Redesigning a nanobody against a Cytophagales response regulator

The target is a response regulator from Cytophagales, or possibly one domain of it: MMKKVECILLVDDDEATNYLNELMITELDLTEHLLQARNGKMALDLLQEHARQHQRLPNLILIDINMPVMDGFAFINAYRQLNLHSNPSLIAVLTTSPNASDMERVRNIGINDYIVKPLTEQILLKLLEKL

The starting binder is a nanobody (VHH): QVQLVESGGGLVQPGGSLRLSCAASGFEFRYMRMSWVRQAPGEGFEWVSSIYHDGITEDGDSAKGRFTTSRDDAKNTLYLQMSNLQPEDTGVYYCATGAGGDEDLNFTSWGQGTQVTVSS

Predicted structure:
Amino acid sequence: MMKKVECILLVDDDEATNYLNELMITELDLTEHLLQARNGKMALDLLQEHARQHQRLPNLILIDINMPVMDGFAFINAYRQLNLHSNPSLIAVLTTSPNASDMERVRNIGINDYIVKPLTEQILLKLLEKL
Amino acid sequence: QVQLVESGGGLVQPGGSLRLSCAASGFEFRYMRMSWVRQAPGEGFEWVSSIYHDGITEDGDSAKGRFTTSRDDAKNTLYLQMSNLQPEDTGVYYCATGAGGDEDLNFTSWGQGTQVTVSS
């Protein structure tokens, strides 16, 4: 019997990516709630609002690093400093970036999951097992 | 609308120094990676350096040991301190924001550039 996670947040400015990932997550029935944001600022505001209203916070955040308004590195730093819940989300980077420097920086800030798009069912299920 | 305005270029003798500035507006500067890119006469663009939101820098080969990139988030300003300039450093220096770097120059916004000329 598969266990659903309670909440997943997708943060990406690319509408096609968000749509395809939503379809995969919904078809596989992986979460009770799916949240989406199109940049780091929107994601941060959404999480702060949910925390303030005692609404669910994500178990998993999938985030692109290259976004307008607030890039993914700035978001990750701000999210961690807010300390919104005692069991922080698992953060995985999902990006098209081929830059070795981006991969190294992600590792250096303590994120072990760097995923080059596209997100596959196998990769997503493996991430969810860490919860 | 995003605006990036470079200044501080000029004529300098070999071995000299210049400090370039880039005034940014129209976006949340403190949240964004910023970069310097240059173009020598008749050449393509060369990534010079990047600085992340937290002040950590990455330098291209041309910048290592001679150029220092910094940012002042209170003033929405990016800086490039250049020292020991040589004729090969002559070119137009651009400020850029977004996801470019050592392996591609796919920045979302660019300034109009400031001319640096190194000659005796």

The target site combines loop residues (I65 to D71, S97 and N99) with helical ones (F73, A74, N77, S101, D102 and R105). Initially, the binder's CDR1 loop lies against target V69 to D71, CDR2 meets the helices, and CDR3 reaches target N66 and N99. Numbering is sequential along each chain and follows no antibody scheme. All structures and binding outcomes here are computed, not measured.

The first mutant carries T108I in CDR3, and its predicted affinity is higher than the starting design's. Threonine has no stable contact, whereas isoleucine rests against target M67 and P68, and binder N106 gains a backbone hydrogen bond to target N66. Exchanging a hydroxyl for hydrocarbon probably suits this nonpolar patch. T108I is kept.

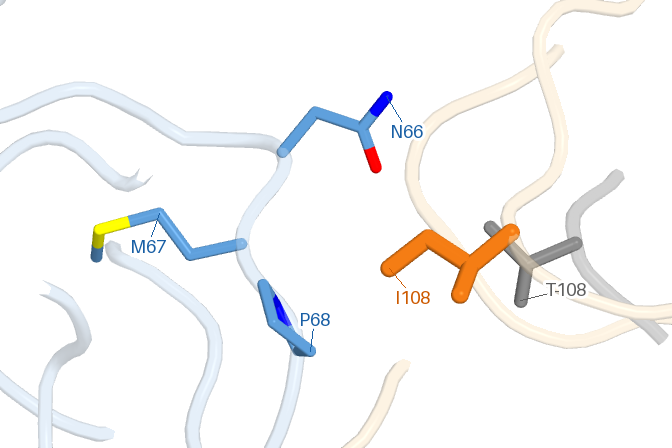
T108I beside target N66, M67 and P68, with the old side chain gray, the new one orange and target residues blue. These views use one predicted model apiece and draw its polar contacts as dashes; the description keeps to bonds found in a majority of the models.

With Y31V in CDR1, predicted affinity falls sharply from that of the best design so far. Tyrosine lies against target M70 and A74, and its backbone hydrogen-bonds to that of target D71. The mutant cannot be placed reliably, perhaps because valine is too short to cover the ring's surface. Y31 stays.

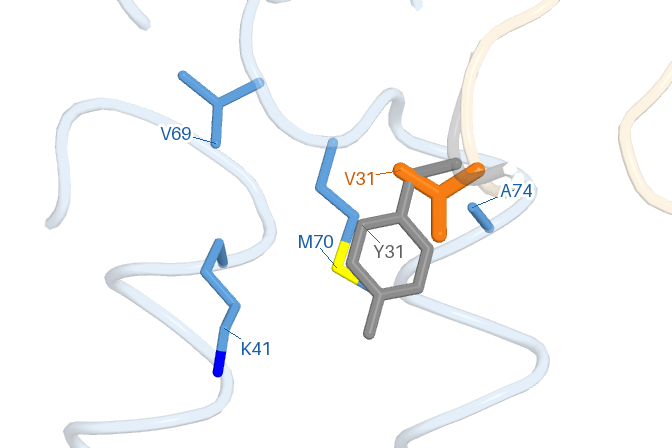
Y31V laid onto the earlier pose, near target K41, V69, M70 and A74.

M32F/H53F/N106D is expected to be a much weaker binder. Beforehand, binder M32 touches target P68 through D71, H53 meets target F73 and A74, and N106 bonds through its backbone to target N66. No dependable binding mode emerges, and this mutant alone cannot show which replacement is responsible. It is discarded.

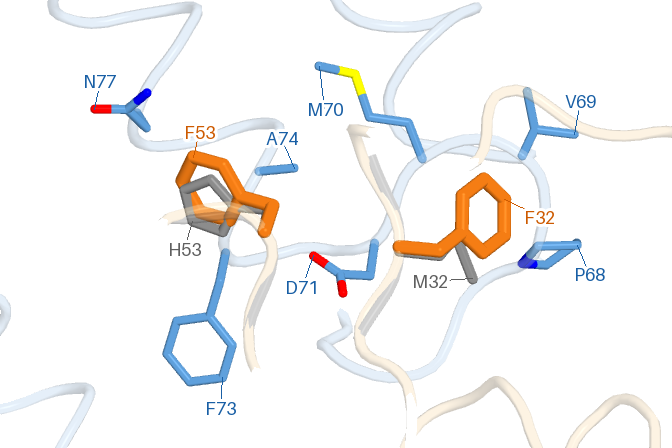
M32F and H53F laid onto the earlier pose, with target P68 to D71, F73, A74 and N77.

H53A in CDR2 makes the modelled interaction far weaker. Alanine removes the ring that sits against target F73 and A74, and the binder's placement becomes uncertain. A methyl group is probably too small for this surface, and the replacement is dropped.

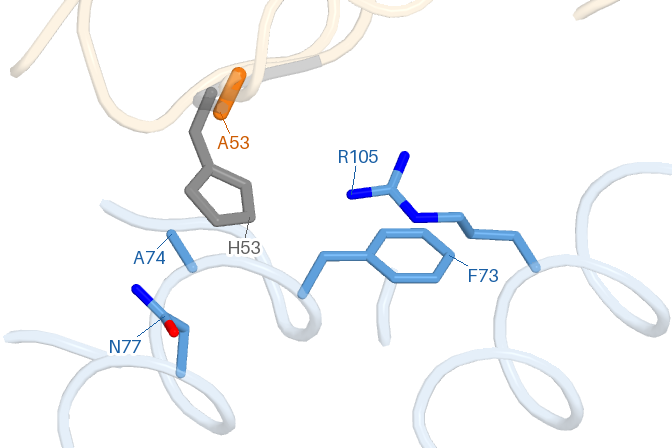
H53A near target F73, A74, N77 and R105.

M32F alone is predicted to impair binding severely and is rejected. Flexible methionine follows the target loop from P68 to D71, while phenylalanine yields no convincing complex, possibly because its rigid ring cannot follow that contour. This replacement could by itself account for the triple mutant's result.

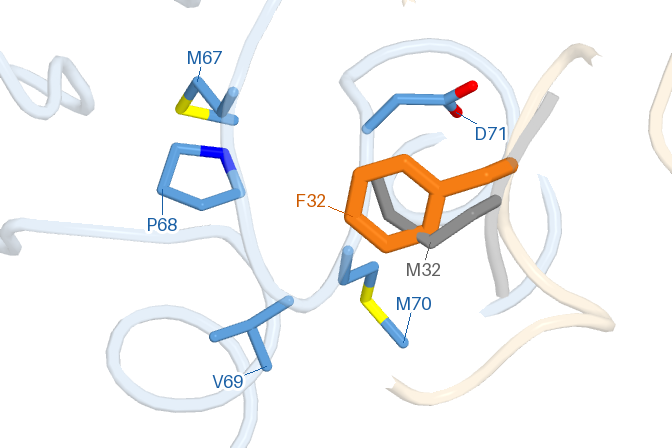
M32F beside target M67 to D71.

With H53F alone, predicted affinity rises. Phenylalanine keeps histidine's contacts with target F73 and A74 and also reaches N77. A larger, less polar ring plausibly fits better beside the target's own phenylalanine and alanine. The triple mutant therefore masks a useful replacement, and H53F joins T108I in the best design so far.

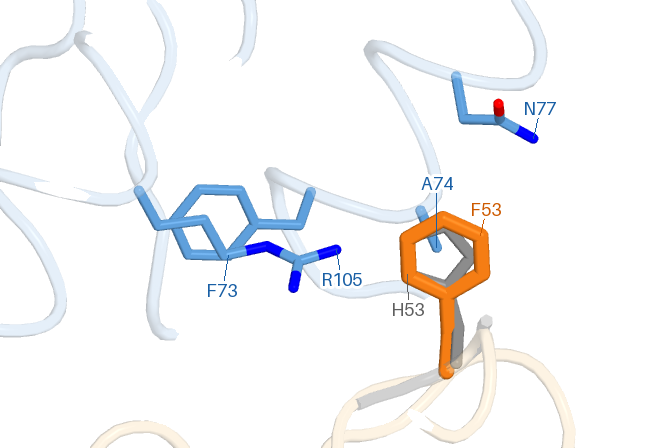
H53F near target F73, A74, N77 and R105.

G98L in CDR3 has much lower predicted affinity. Glycine only grazes target N66, and with leucine the binder finds no well-defined position. The loop may lack room for a side chain or need glycine's backbone freedom. G98 is retained.

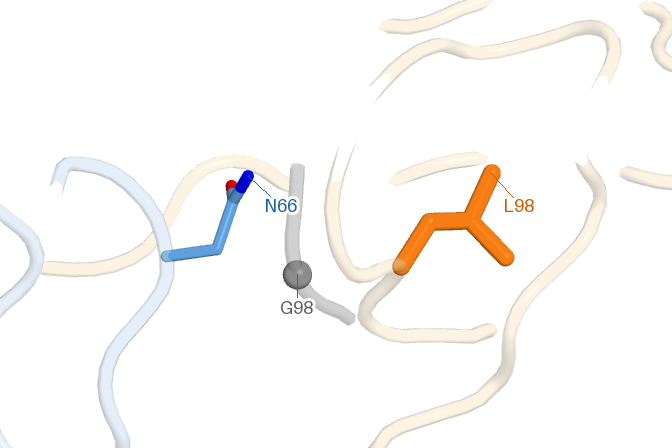
G98L beside target N66.

For M32R, the modelled interaction gets much weaker. Methionine's fit along target P68 to D71 gives way to an uncertain arrangement. Arginine is flexible but charged, and phenylalanine is nonpolar but rigid, so together they suggest that this position needs both pliability and nonpolar character. M32 stays.

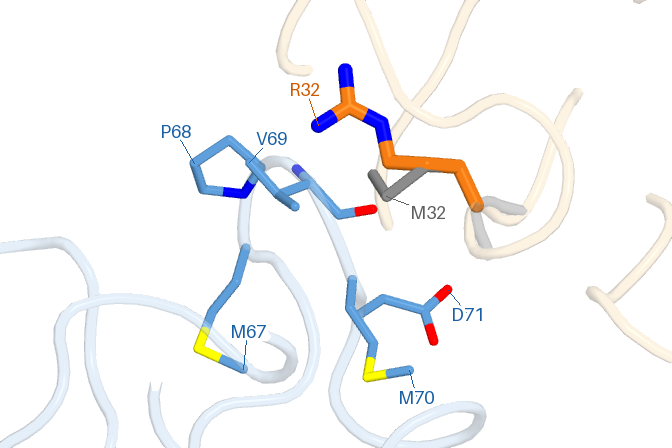
M32R beside target M67 to D71.

E58Y in CDR2 leaves predicted affinity essentially unchanged. Glutamate touches target S101, and tyrosine touches both S101 and E104. The binder's D102 also gains a hydrogen bond to the backbone of target A100. Extra contacts evidently need not bring a net benefit, and the replacement is not adopted.

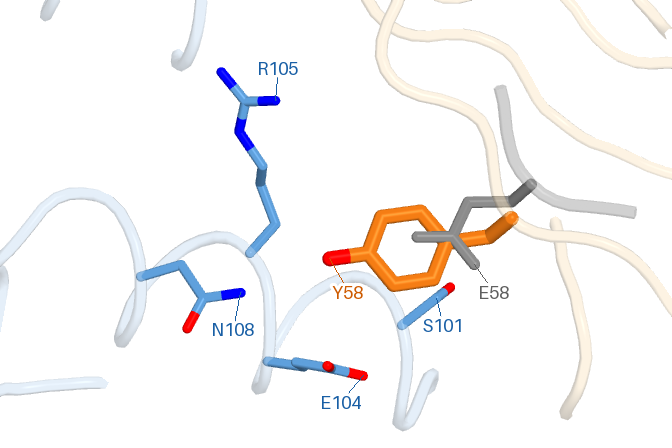
E58Y near target S101, E104, R105 and N108.

Y31F/E58Q/G101P is predicted to improve binding. Binder F31 preserves the contacts with target M70 and A74 and the backbone bond to D71, so tyrosine's hydroxyl appears dispensable. Binder Q58 hydrogen-bonds to target S101 and D102, where glutamate only touches S101; an amide can donate a hydrogen bond to an aspartate that a carboxylate would repel. Binder P101 settles against target N99, which glycine only brushes, and may stiffen CDR3.

There are losses too: binder A99 stops packing against target N66, and binder A99 and E103 lose backbone hydrogen bonds to target N99. No single replacement can be credited with the net gain, and all three enter the best design so far.

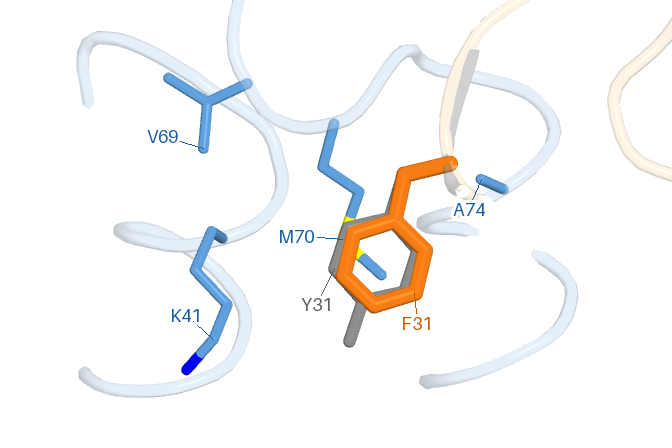
Y31F near target K41, V69, M70 and A74.

Predicted affinity falls steeply with G98H. Histidine makes fuller contact with target N66 than glycine does, and binder R33 gains a hydrogen bond to that residue. However, binder A99 loses its backbone bond to target N66, and I108 loses contact with target M67. As with leucine, added bulk seems to disturb CDR3, so glycine remains.

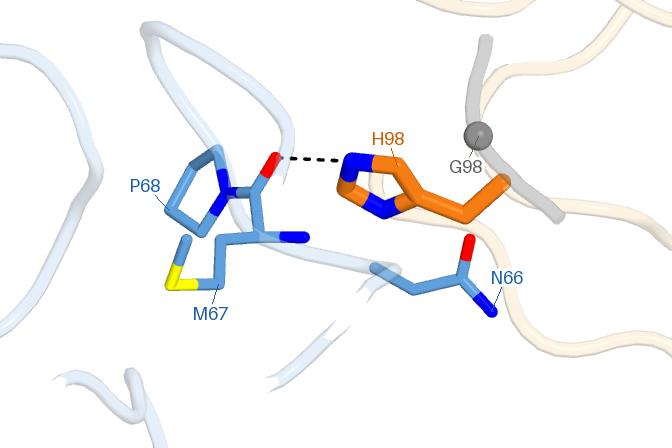
G98H beside target N66, M67 and P68.

R33M in CDR1 is expected to give a far weaker binder. Arginine forms a salt bridge with target D102 and a backbone hydrogen bond to target D71, whereas the mutant has no trustworthy placement. Methionine is long but uncharged, which makes the missing charge pair a likely cause. R33 is kept.

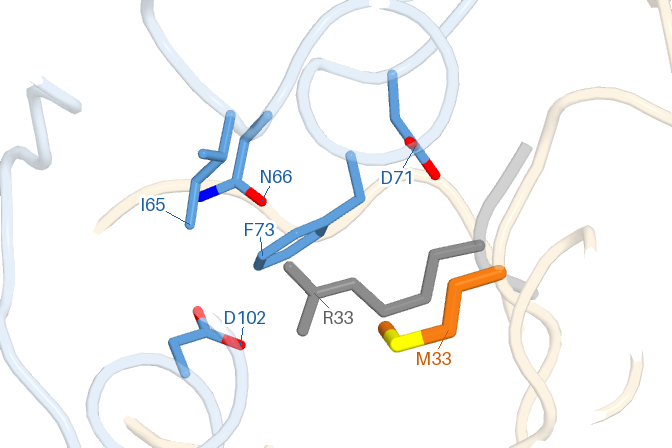
R33M among target I65, N66, D71, F73 and D102.

With F53R/I56F/G98Y, predicted affinity is far lower. Beforehand, binder F53 covers target F73, A74 and N77, while I56 and G98 only skim target R105 and N66, respectively. The new contacts cannot be read with confidence. Bulk at binder position 98 is suspect given the earlier mutants, as is a positive charge near target R105, but their effects cannot be separated. None of the three is kept.

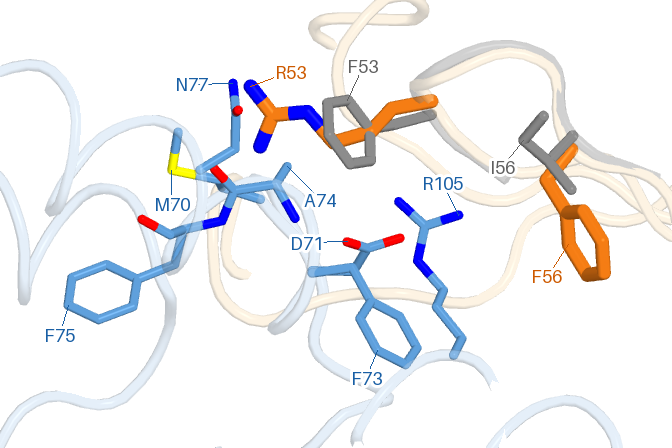
F53R and I56F laid onto the earlier pose, with target residues including F73, A74, N77 and R105.

The reversal F53H makes the modelled interaction much weaker. Histidine still touches target F73, A74 and N77, so its immediate partners do not explain the difference. Elsewhere, binder Q58 loses its hydrogen bond to target D102 and P101 loses contact with target N99. Phenylalanine may help seat the wider interface, and it stays.

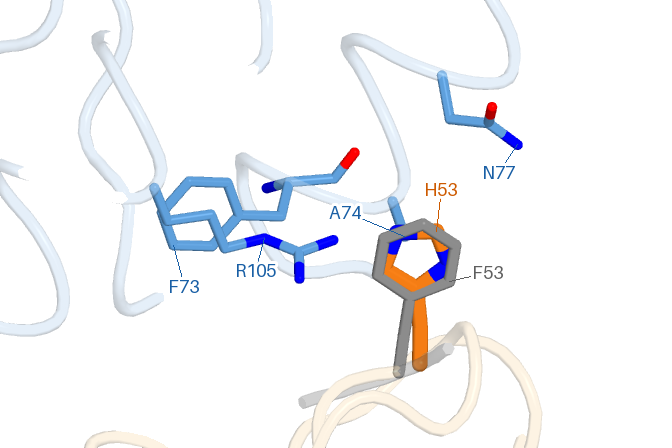
F53H near target F73, A74, N77 and R105.

F31Y/F53I/P101Q is predicted to impair binding greatly and is set aside. It alters the contacts of binder F31 with target M70 and A74, F53 with the patch around target F73, and P101 with target N99, leaving no reliable complex. Earlier designs accommodate Y31, so the other replacements are likelier causes, though neither is isolated.

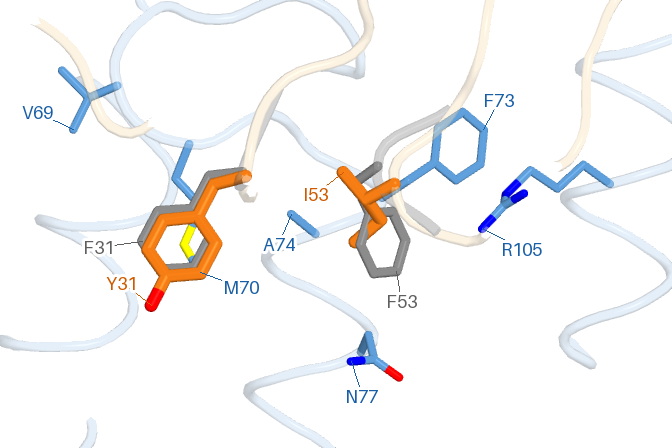
F31Y and F53I laid onto the earlier pose, near target V69, M70, F73, A74, N77 and R105.

For R33K/Y52A/F53I, predicted affinity falls a long way. Binder R33 pairs with target D102, Y52 lies against target F73 and R105 while hydrogen-bonding to D102, and F53 also meets target F73. The mutant's position is unresolved. Lysine keeps the charge with a different geometry, and both aromatic rings disappear; any of these changes could contribute. The mutant is rejected.

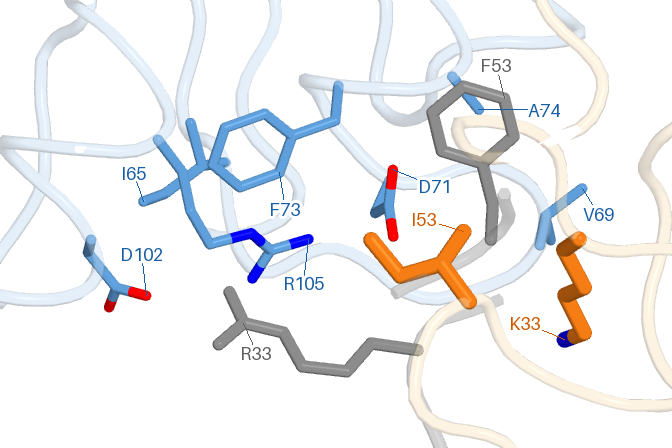
F53I and R33K with target residues including D71, F73, A74, D102 and R105.

The best design overall carries Y31F/H53F/E58Q/G101P/T108I: QVQLVESGGGLVQPGGSLRLSCAASGFEFRFMRMSWVRQAPGEGFEWVSSIYFDGITQDGDSAKGRFTTSRDDAKNTLYLQMSNLQPEDTGVYYCATGAGPDEDLNFISWGQGTQVTVSS

Its predicted affinity is much higher than the starting design's, although confidence in the modelled interface is only moderate.

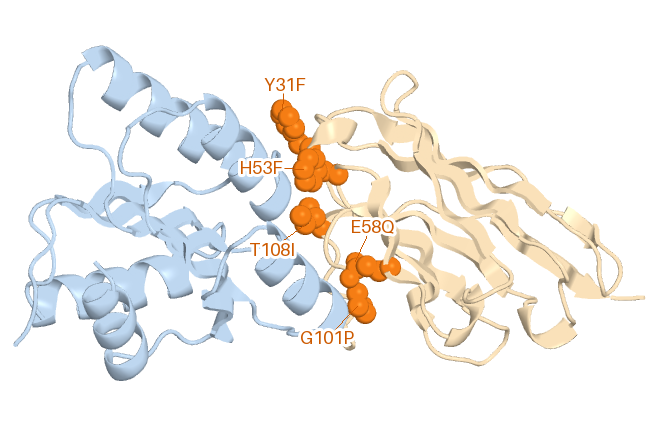
The final complex, with the target pale blue, the binder pale orange and side chains that differ from the start as orange spheres.

Against this target, the predictions favor a binder with aromatic rings at position 31, against target M70 and A74, and at 52 and 53, around target F73. Phenylalanine does best among the residues tried at 53, while Y52 is never changed alone. They also favor flexible methionine at binder position 32 along target P68 to M70, and nonpolar isoleucine at 108 against target M67 and P68.

Around this packing, the preferred model pairs binder R33 with target D102 and the untested binder D54 with target R105. It places an amide at binder position 58 beside target S101 and D102, and proline at 101 against target N99, both supported only as part of a combination. The predictions argue against shrinking binder residues 31 or 53, putting a ring or a positive charge at 32, removing the charge at 33, or adding bulk at G98, even where that bulk makes a new contact.